Student: The target is a PilZ domain-containing protein from an unclassified Candidatus Omnitrophota bacterium, possibly just one domain of it. The binder is a nanobody, numbered sequentially rather than by an antibody scheme.

Target: MRTPKRILDRRRSVRIEENLPFRIGHEDYETEARTLNISSHGALCVVDRDIPLMTQLKIGLSIPSGTPPRQKEHTIRLKGVVVRKEEDGVTGKFYIAVYFSNISPKDLKTLQDYVEHRPQP

Starting nanobody: QVQLVESGGGLVQAGDSLRLSCAASGRTSSNYLMGWFRQALGKEREFVAVINWSDGSTYYTDSVKGRFTISRDNAKNTVYLQMNSLKPEDTAVYYCARQRDSGGMSPDIDDLFPYWGQGTQVTVSS

Co-folded model of the target and the binder:
């Protein structure tokens, strides 16, 4: 009996291992985080703060723009939601998976172009 | 093994209401997110609403806040999307999606939401 196939070509985004600056804000606080993985739809991040599931975050993501030897940073502003969380019991830091829930079409294309054209190790 | 079946789409006029249903079958657990995405012709698929199955908390994209309500029926393993005050801009194929039970800390949408339905068309005429 054949089950219905998942729609795999809905995955337009390439996942890359990148350690990008990731400013997050929520109500009364802002903090910096670091990505471990990123795509055009979300990021896996490390944070020092316990952020509950379903928390809505304002995000400033800085990506490099331009060619060596002088690259500039381009900041994309978006909103995301924490959809997974795991505590590292050794370090006390938290891994969070953040889904990008609100991003302008222009910034989404910029992020897609960055992720799709980034060389991977 | 998880299968999702959407229903309730159709053609309506601006200002009307419509209720979508998504029934899940197969083996399931109690700790996952489930919700709705949509894709308008010529556009990328976009997030609409999700619900946390364990505690009932919800999250909505800005364009539907106050008009759409996601809810669940635990006994039927079903989520609903009540869509009020529909606008032509809401015209799209609506997809139900369900999160992986455990693991999967990847930002890839297919790793975050590996289970998708076939979609149901909602068309809002002016």
């Amino acid at each position: 009996m054949r089950t219905p196939k998942r729609i795999l070509d809905r995955r337009r985004s390439v996942r890359i291992e990148e350690n990008l600056p990731f400013r997050i804000g929520h109500e009364d606080y802002e903090t910096e985080a670091r990505t471990l993985n990123i795509s055009s739809h979300g990021a896996l991040c490390v944070v020092d703060r316990d952020i509950p599931l379903m928390t809505q975050l304002k995000i400033g993501l800085s990506i490099p723009s331009g060619t060596p030897p002088r690259q500039k940073e381009h900041t994309i502003r978006l909103k995301g939601v924490v959809v997974r969380k795991e505590e590292d019991g050794v370090t006390g830091k938290f891994y969070i998976a953040v889904y990008f829930s609100n991003i302008s079409p222009k910034d989404l294309k910029t992020l897609q172009d960055y992720v799709e054209h980034r060389p991977q190790p | 093994q998880v299968q999702l079946v959407e229903s309730g789409g159709g053609l309506v006029q601006a200002g009307d209401s419509l209720r979508l249903s998504c029934a899940a079958s197969g083996r399931t657990s109690s700790n996952y997110l489930m919700g709705w995405f949509r894709q308008a012709l010529g556009k990328e698929r976009e997030f609409v609403a999700v619900i946390n199955w364990s505690d009932g908390s919800t999250y909505y994209t800005d364009s539907v806040k106050g008009r759409f309500t996601i809810s669940r029926d635990n006994a039927k393993n079903t989520v609903y999307l009540q869509m009020n005050s529909l606008k032509p801009e809401d015209t799209a194929v609506y997809y139900c999606a369900r999160q992986r039970d455990s693991g999967g800390m990847s930002p890839d949408i297919d790793d975050l939401f590996p289970y998708w339905g076939q979609g149901t068309q909602v068309t809002v005429s002016s």

Where do they meet?

Tutor: Mainly on the target's strands, where Met54, Val81, Val83 and Tyr99 offer nonpolar surface amid the charged Lys79, Arg84 and Glu86. An arginine-rich target loop carrying Arg15 lies alongside. All structures and binding outcomes here are computed predictions, with nothing measured in an assay.

Student: Does Y59M, in CDR2, impair binding?

Tutor: No, predicted binding is left intact. The binder's Tyr59 packs against target Met54, Gln56, Val81 and Ser101, and hydrogen-bonds to Ser101. Methionine keeps only Gln56 and Val81, while binder Asn52 picks up Met54. The hydrogen bond seems dispensable, but the starting design remains the running best.

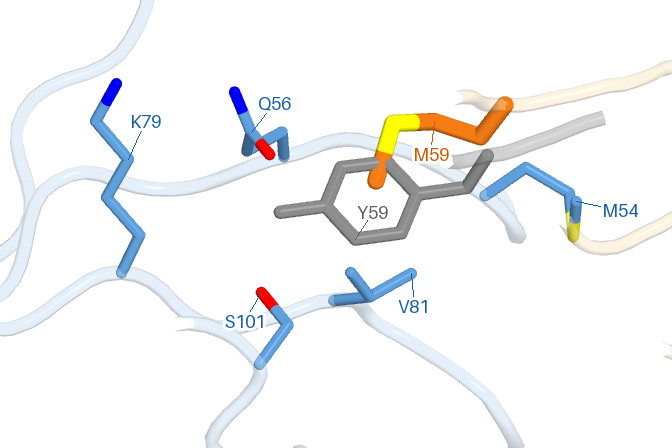
Y59M beside target Met54, Gln56, Val81 and Ser101, with the old side chain gray, the new one orange and target residues blue. Dashes in these pictures mark polar contacts in a single prediction; a bond that most other predictions lack is treated as absent in the text.

Student: Is D110P with D111G, in CDR3, deleterious?

Tutor: Yes, predicted binding is worse, and no reliable pose emerges. Binder Asp110 only grazes target Arg11, but Asp111 forms a salt bridge with target Arg15. Losing that bridge is a plausible cause, though proline and glycine could also reshape the loop.

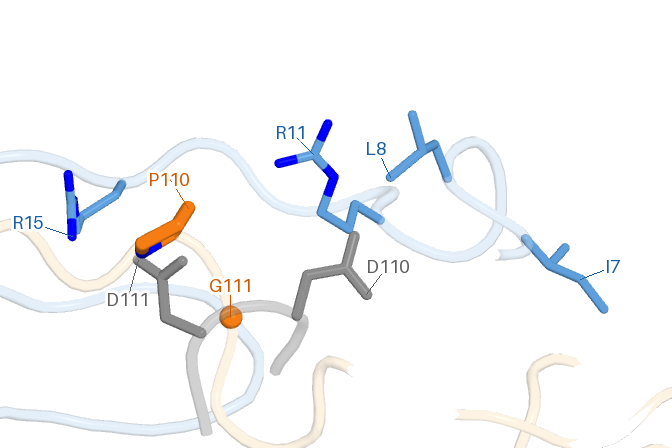
D110P and D111G laid onto the earlier pose, near target Arg11 and Arg15.

Student: Does Y59I with R100G improve recognition?

Tutor: Yes, predicted recognition improves, and this becomes the running best. Ile59 covers target Met54, Gln56 and Val81 without the Ser101 bond. In CDR3, Gly100 keeps arginine's backbone hydrogen bond to target Arg84 while removing a positive charge near it. Framework Glu44 also gains a hydrogen bond to target Gln112. Either substitution could be responsible.

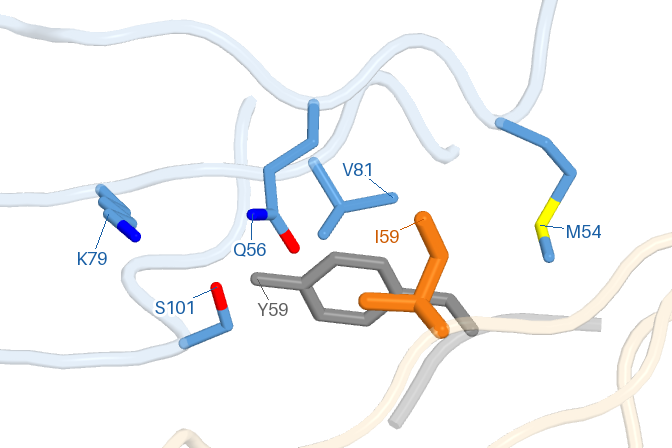
Y59I among target Met54, Gln56, Val81 and Ser101.

Student: Would S57A with G103M make binding worse or better?

Tutor: Worse, as modelled. Before and after, binder position 57 just brushes target Met54, and 103 brushes target Arg84. Framework Asp62 loses a hydrogen bond to target Asn102, but the substituted residues' own contacts explain little.

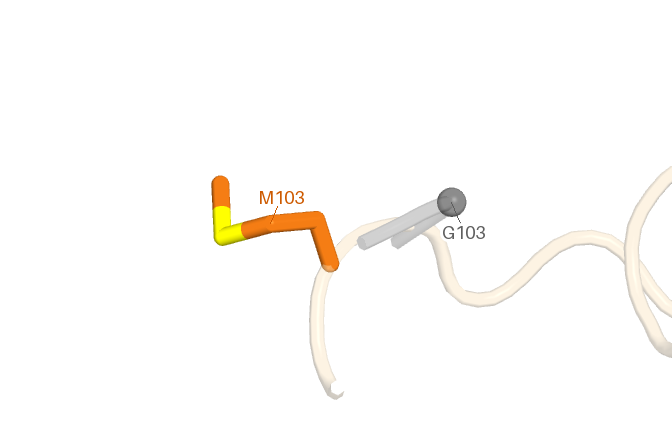
G103M, with the old binder laid onto the new pose and no target residue near enough to draw.

Student: Where does the I59G, P107I variant land relative to the running best?

Tutor: Below it, by prediction. Glycine gives up Ile59's packing on target Met54, Gln56 and Val81. In CDR3, Ile107 extends proline's contact with target Gly42 and Ala43 to neighbors including Asn37 and Leu44, while binder Asp108 loses its hydrogen bond to target Ser39. The added packing may not repay those losses.

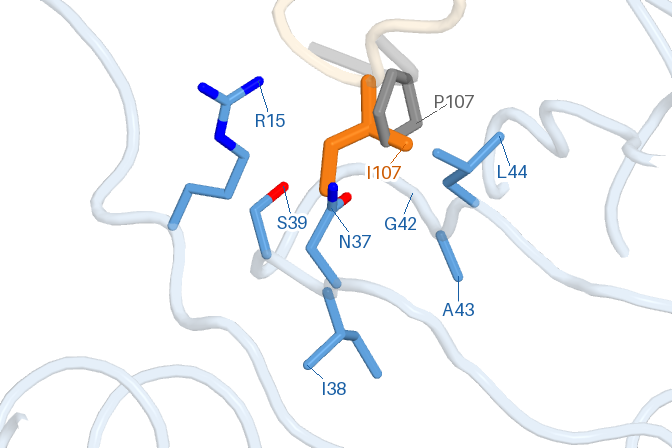
P107I beside target Arg15, Asn37, Ser39, Gly42, Ala43 and Leu44.

Student: Does S102N with M105E impair binding?

Tutor: Yes, predicted binding is impaired, with no dependable pose. Binder Ser102 hardly reaches the target, whereas Met105 nestles among target Leu44, Arg84, Lys85, Glu86, Tyr95, Ile96 and Ala97. A carboxylate probably suits that partly nonpolar pocket poorly, although the pair leaves the cause uncertain.

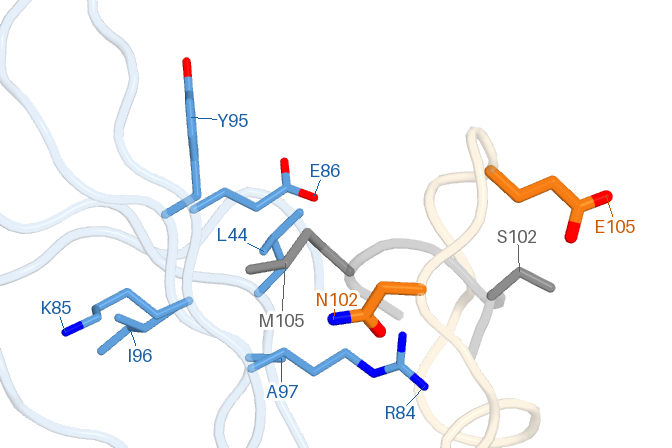
M105E and S102N laid onto the earlier pose, with target Leu44, Arg84, Glu86, Tyr95 and Ile96.

Student: Is M105T alone deleterious?

Tutor: Yes, it is predicted to be. Of methionine's pocket contacts, threonine retains only target Leu44 and Arg84. This isolates the position and suggests that a long, flexible, nonpolar side chain fills space that a short, polar one cannot.

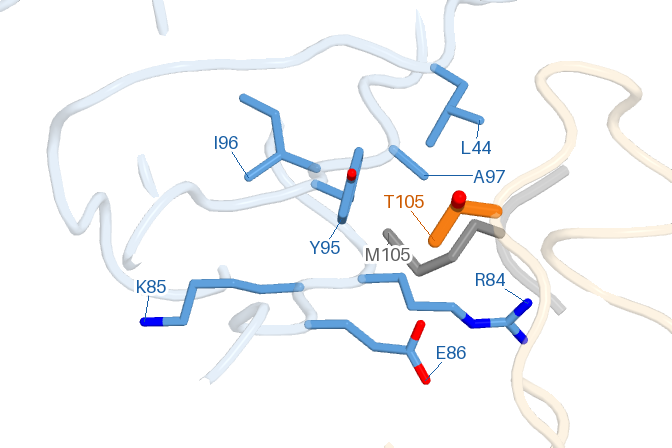
M105T among target Leu44, Arg84, Glu86, Tyr95, Ile96 and Ala97.

Student: Do I51R, G104V, D110H and L112F together improve recognition?

Tutor: No, predicted recognition worsens. Arg51 scarcely reaches target Met54, and Val104 loses glycine's backbone hydrogen bond to target Arg84. Position 110 trades target Arg10 for Arg12. Phe112 spreads over target Val83, Ala97, Val98 and Tyr99, where leucine meets Val83 and Arg84. Binder Asp108 also loses a salt bridge to target Arg15, so lost polar contacts may outweigh the broader packing.

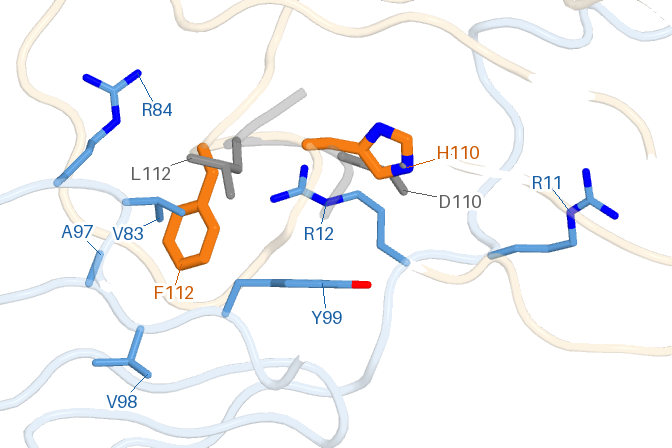
L112F and D110H near target Arg12, Val83, Ala97, Val98 and Tyr99.

Student: Would P107S make binding worse or better?

Tutor: Better, as modelled, and it is carried forward. Ser107 keeps proline's packing on target Gly42 and Ala43, adds backbone hydrogen bonds to target Asn37 and Ser39, and bonds to Asn37 through its side chain. Proline has neither a backbone NH nor a hydroxyl, which likely explains the gain in this pose, even though binder Asp108 loses its bonds to target Arg15 and Ser39.

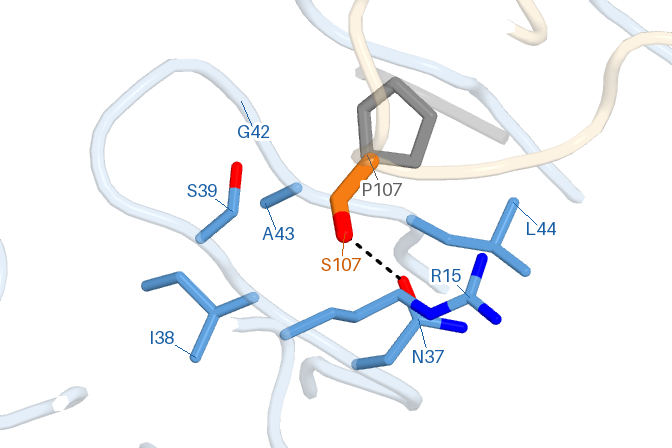
P107S beside target Asn37, Ile38, Ser39, Gly42 and Ala43.

Student: Where does the T58S, G103R, S107R, P114S variant land?

Tutor: Below the running best in the prediction, with a shifted pose. Arg107 loses serine's hydrogen bonds, and Arg103 loses glycine's backbone bond to target Arg84. Binder position 58 stays marginal and 114 stays clear of the target. Extra arginines may be unwelcome on this arginine-rich surface.

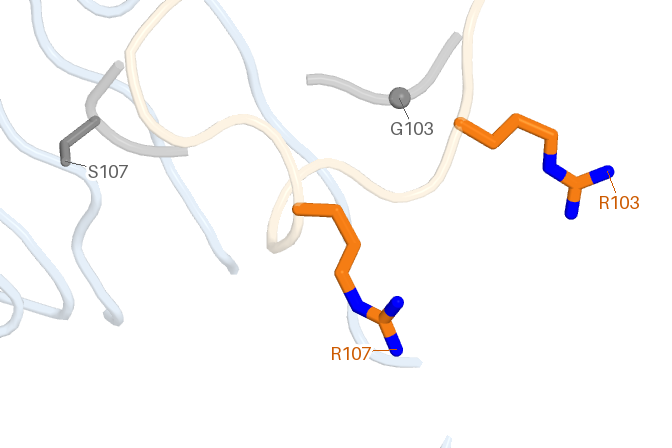
S107R and G103R, with the old binder laid onto the new pose and no target residue near enough to draw.

Student: Do S30G, I59Y, G104R and P114A together impair binding?

Tutor: Yes, predicted binding falls. Tyr59 hydrogen-bonds to target Gln56 and Ser101 but lacks isoleucine's packing on Met54. Binder position 104 still only grazes target Arg84, while 30 and 114 make no lasting contact. Backbone bonds from binder Asp62 to target Asn102 and from Gly103 to target Arg84 disappear, perhaps offsetting the new ones.

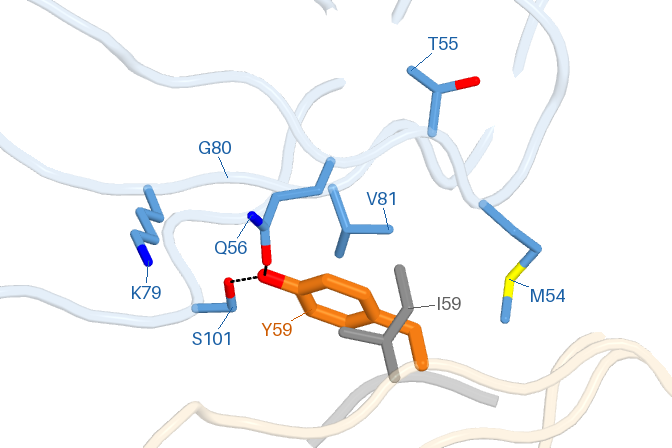
I59Y among target Met54, Gln56, Val81 and Ser101.

Student: Is S102R with S107P deleterious?

Tutor: Yes, by prediction. Arg102, like serine, merely brushes target Arg84. Pro107 packs against target Arg15, Asn37, Gly42 and Ala43 but surrenders serine's hydrogen bonds. That fits the earlier comparison of proline and serine, although the arginine may contribute.

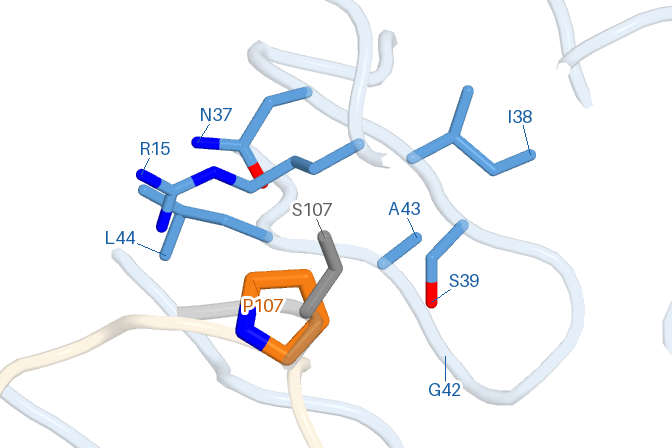
S107P beside target Arg15, Asn37, Ser39, Gly42 and Ala43.

Student: Does S107D with L112S improve recognition?

Tutor: Yes, predicted recognition improves greatly, giving a new running best. Asp107 abandons serine's hydrogen bonds and only skims target Asn37, while Ser112 gives up leucine's packing on target Val83. The pose shifts, and binder Phe113 settles against target Tyr99 as Ile109 leaves it. The substituted residues' contacts don't explain the gain; the repositioning or the added negative charge might.

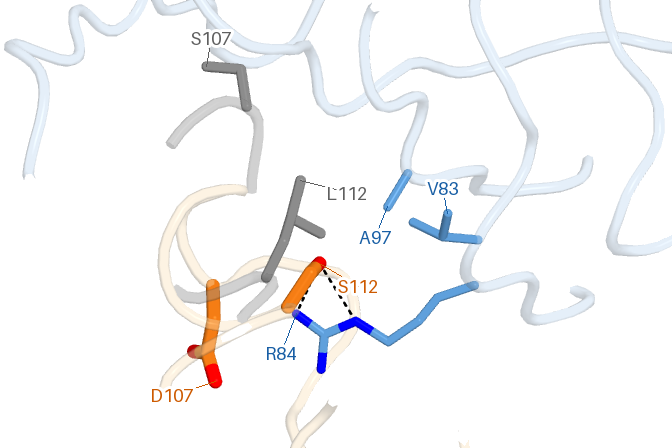
S107D and L112S, with the old binder laid onto the new pose, near target Val83, Arg84 and Ala97.

Student: Would G104R alone make binding worse or better?

Tutor: Neither, as modelled, so it is not kept. Gly104 has no lasting contact in this pose. Arg104 adds a backbone hydrogen bond to target Arg84, and binder Met105 regains target Leu44, but these bring no clear benefit.

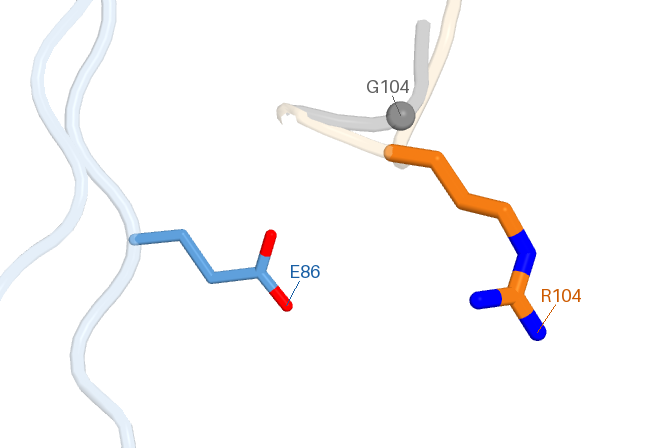
G104R near target Glu86.

Student: Where does the L33R, T58S, D108E, F113T variant land?

Tutor: Far below the running best, in a different predicted pose. In CDR1, Leu33 packs on target Met54 and Val83, but arginine keeps only Met54. Thr113 loses phenylalanine's contact with target Tyr99, and binder positions 58 and 108 lose their faint contacts. Replacing nonpolar anchors with charged or polar groups is a likely cause, though no substitution is isolated.

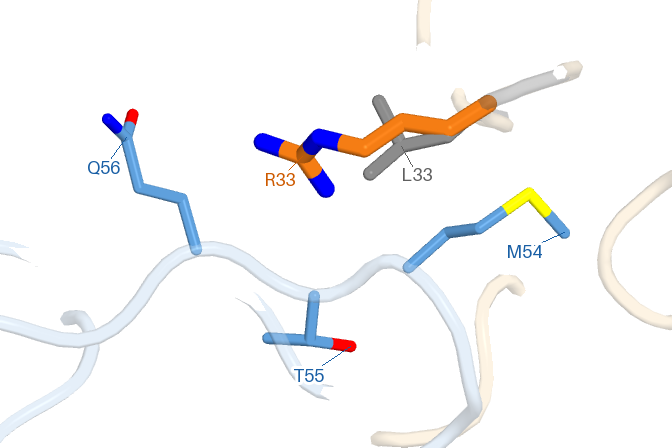
L33R, with the old binder laid onto the new pose, near target Met54, Thr55 and Gln56.

Student: Does T58S with G103N impair binding?

Tutor: No, predicted binding is about the same, and the running best stands. Ser58 grazes target Met54 as threonine does, and position 103 swaps a glancing contact with target Arg84 for one with Glu86. Both seem peripheral here.

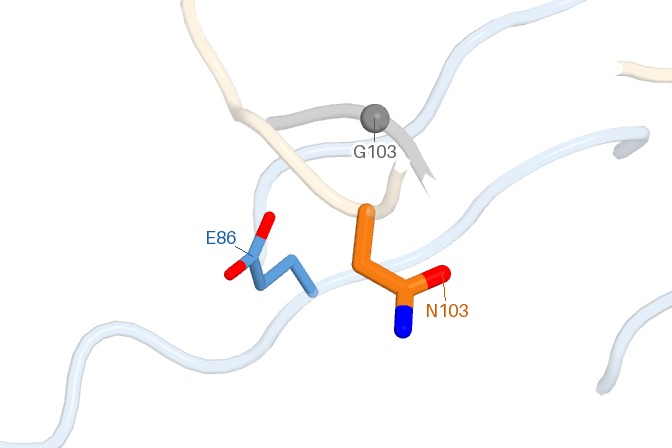
G103N, with the old binder laid onto the new pose, near target Glu86.

Student: Is the combination I59V, S102P, I109K and D110E deleterious?

Tutor: No, it is predicted to be advantageous and becomes the running best. Val59 preserves isoleucine's packing on target Met54, Gln56 and Val81, and position 102 stays out of contact. Position 109 moves from brushing target Ala97 to brushing Arg12. Glu110 loses aspartate's salt bridge to target Arg15, but the pose shifts, binder Asp111 takes it over, and Met105 packs against target Leu44. The benefit may come from reseating CDR3, with no single substitution clearly responsible.

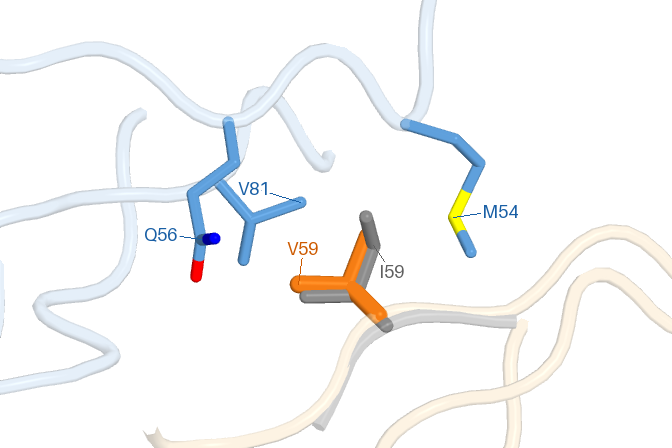
I59V against target Met54, Gln56 and Val81.

Student: Do V59Y, D107P, K109I and D111E together improve recognition?

Tutor: No, predicted recognition is far worse, and no trustworthy pose remains. The variant replaces Val59's compact packing and Asp111, which hydrogen-bonds to target Ser13 and pairs with Arg15. Glutamate keeps the charge but may reach too far. Binder Asp107 and Lys109 have little or no contact, yet replacing them could alter the loop's shape.

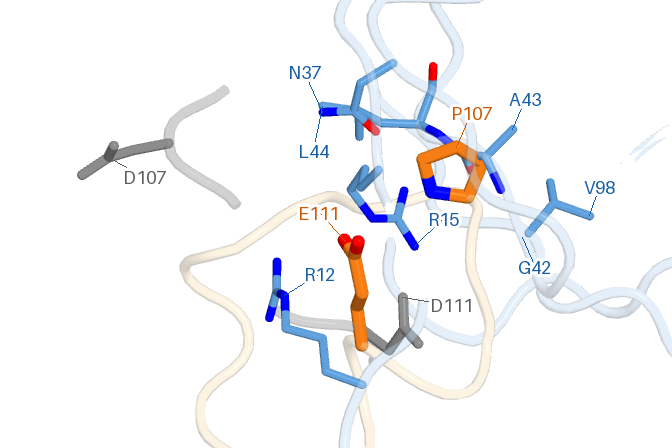
D111E and D107P laid onto the earlier pose, near target Arg12, Arg15, Asn37 and Leu44.

Student: Which design is best overall?

Tutor: The one carrying Y59V, R100G, S102P, P107D, I109K, D110E and L112S. It is predicted to bind far better than the start, with a confidently modelled interface.

Its sequence: QVQLVESGGGLVQAGDSLRLSCAASGRTSSNYLMGWFRQALGKEREFVAVINWSDGSTVYTDSVKGRFTISRDNAKNTVYLQMNSLKPEDTAVYYCARQGDPGGMSDDKEDSFPYWGQGTQVTVSS

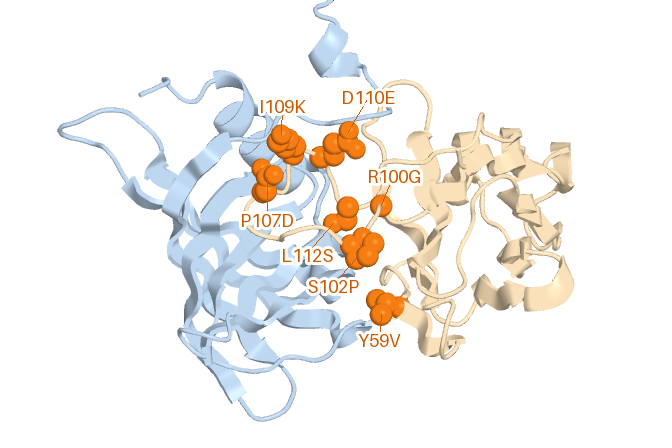
The final complex, with the target pale blue, the binder pale orange and side chains that differ from the start as orange spheres.

Student: What does this target want from a binder?

Tutor: The predictions favor nonpolar cover for its strands: binder Leu33, Val50 and a compact valine or isoleucine at 59 around target Met54, and Phe37, Phe47 and Phe113 against target Tyr99. They favor long, nonpolar Met105 in the pocket by target Leu44, Tyr95 and Ile96.

Around that core, they favor acidic partners for the target's basic residues: Asp111 for Arg15, Asp108 for Arg84 and Asp62 for Lys79. Binder Gln99 and Gly103 add hydrogen bonds to the target's Val83 backbone and Arg84, and Glu44 to its Gln112. At binder 107, serine beats proline in the earlier pose, but the best design has aspartate, alongside Ser112.

They argue against a short, polar residue at 105. Less certainly, since those substitutions come in groups, they argue against charge at 105, glycine at 59, proline at 107, and replacing Leu33, Asp111 or Phe113. Extra contacts alone do not reliably improve predicted binding.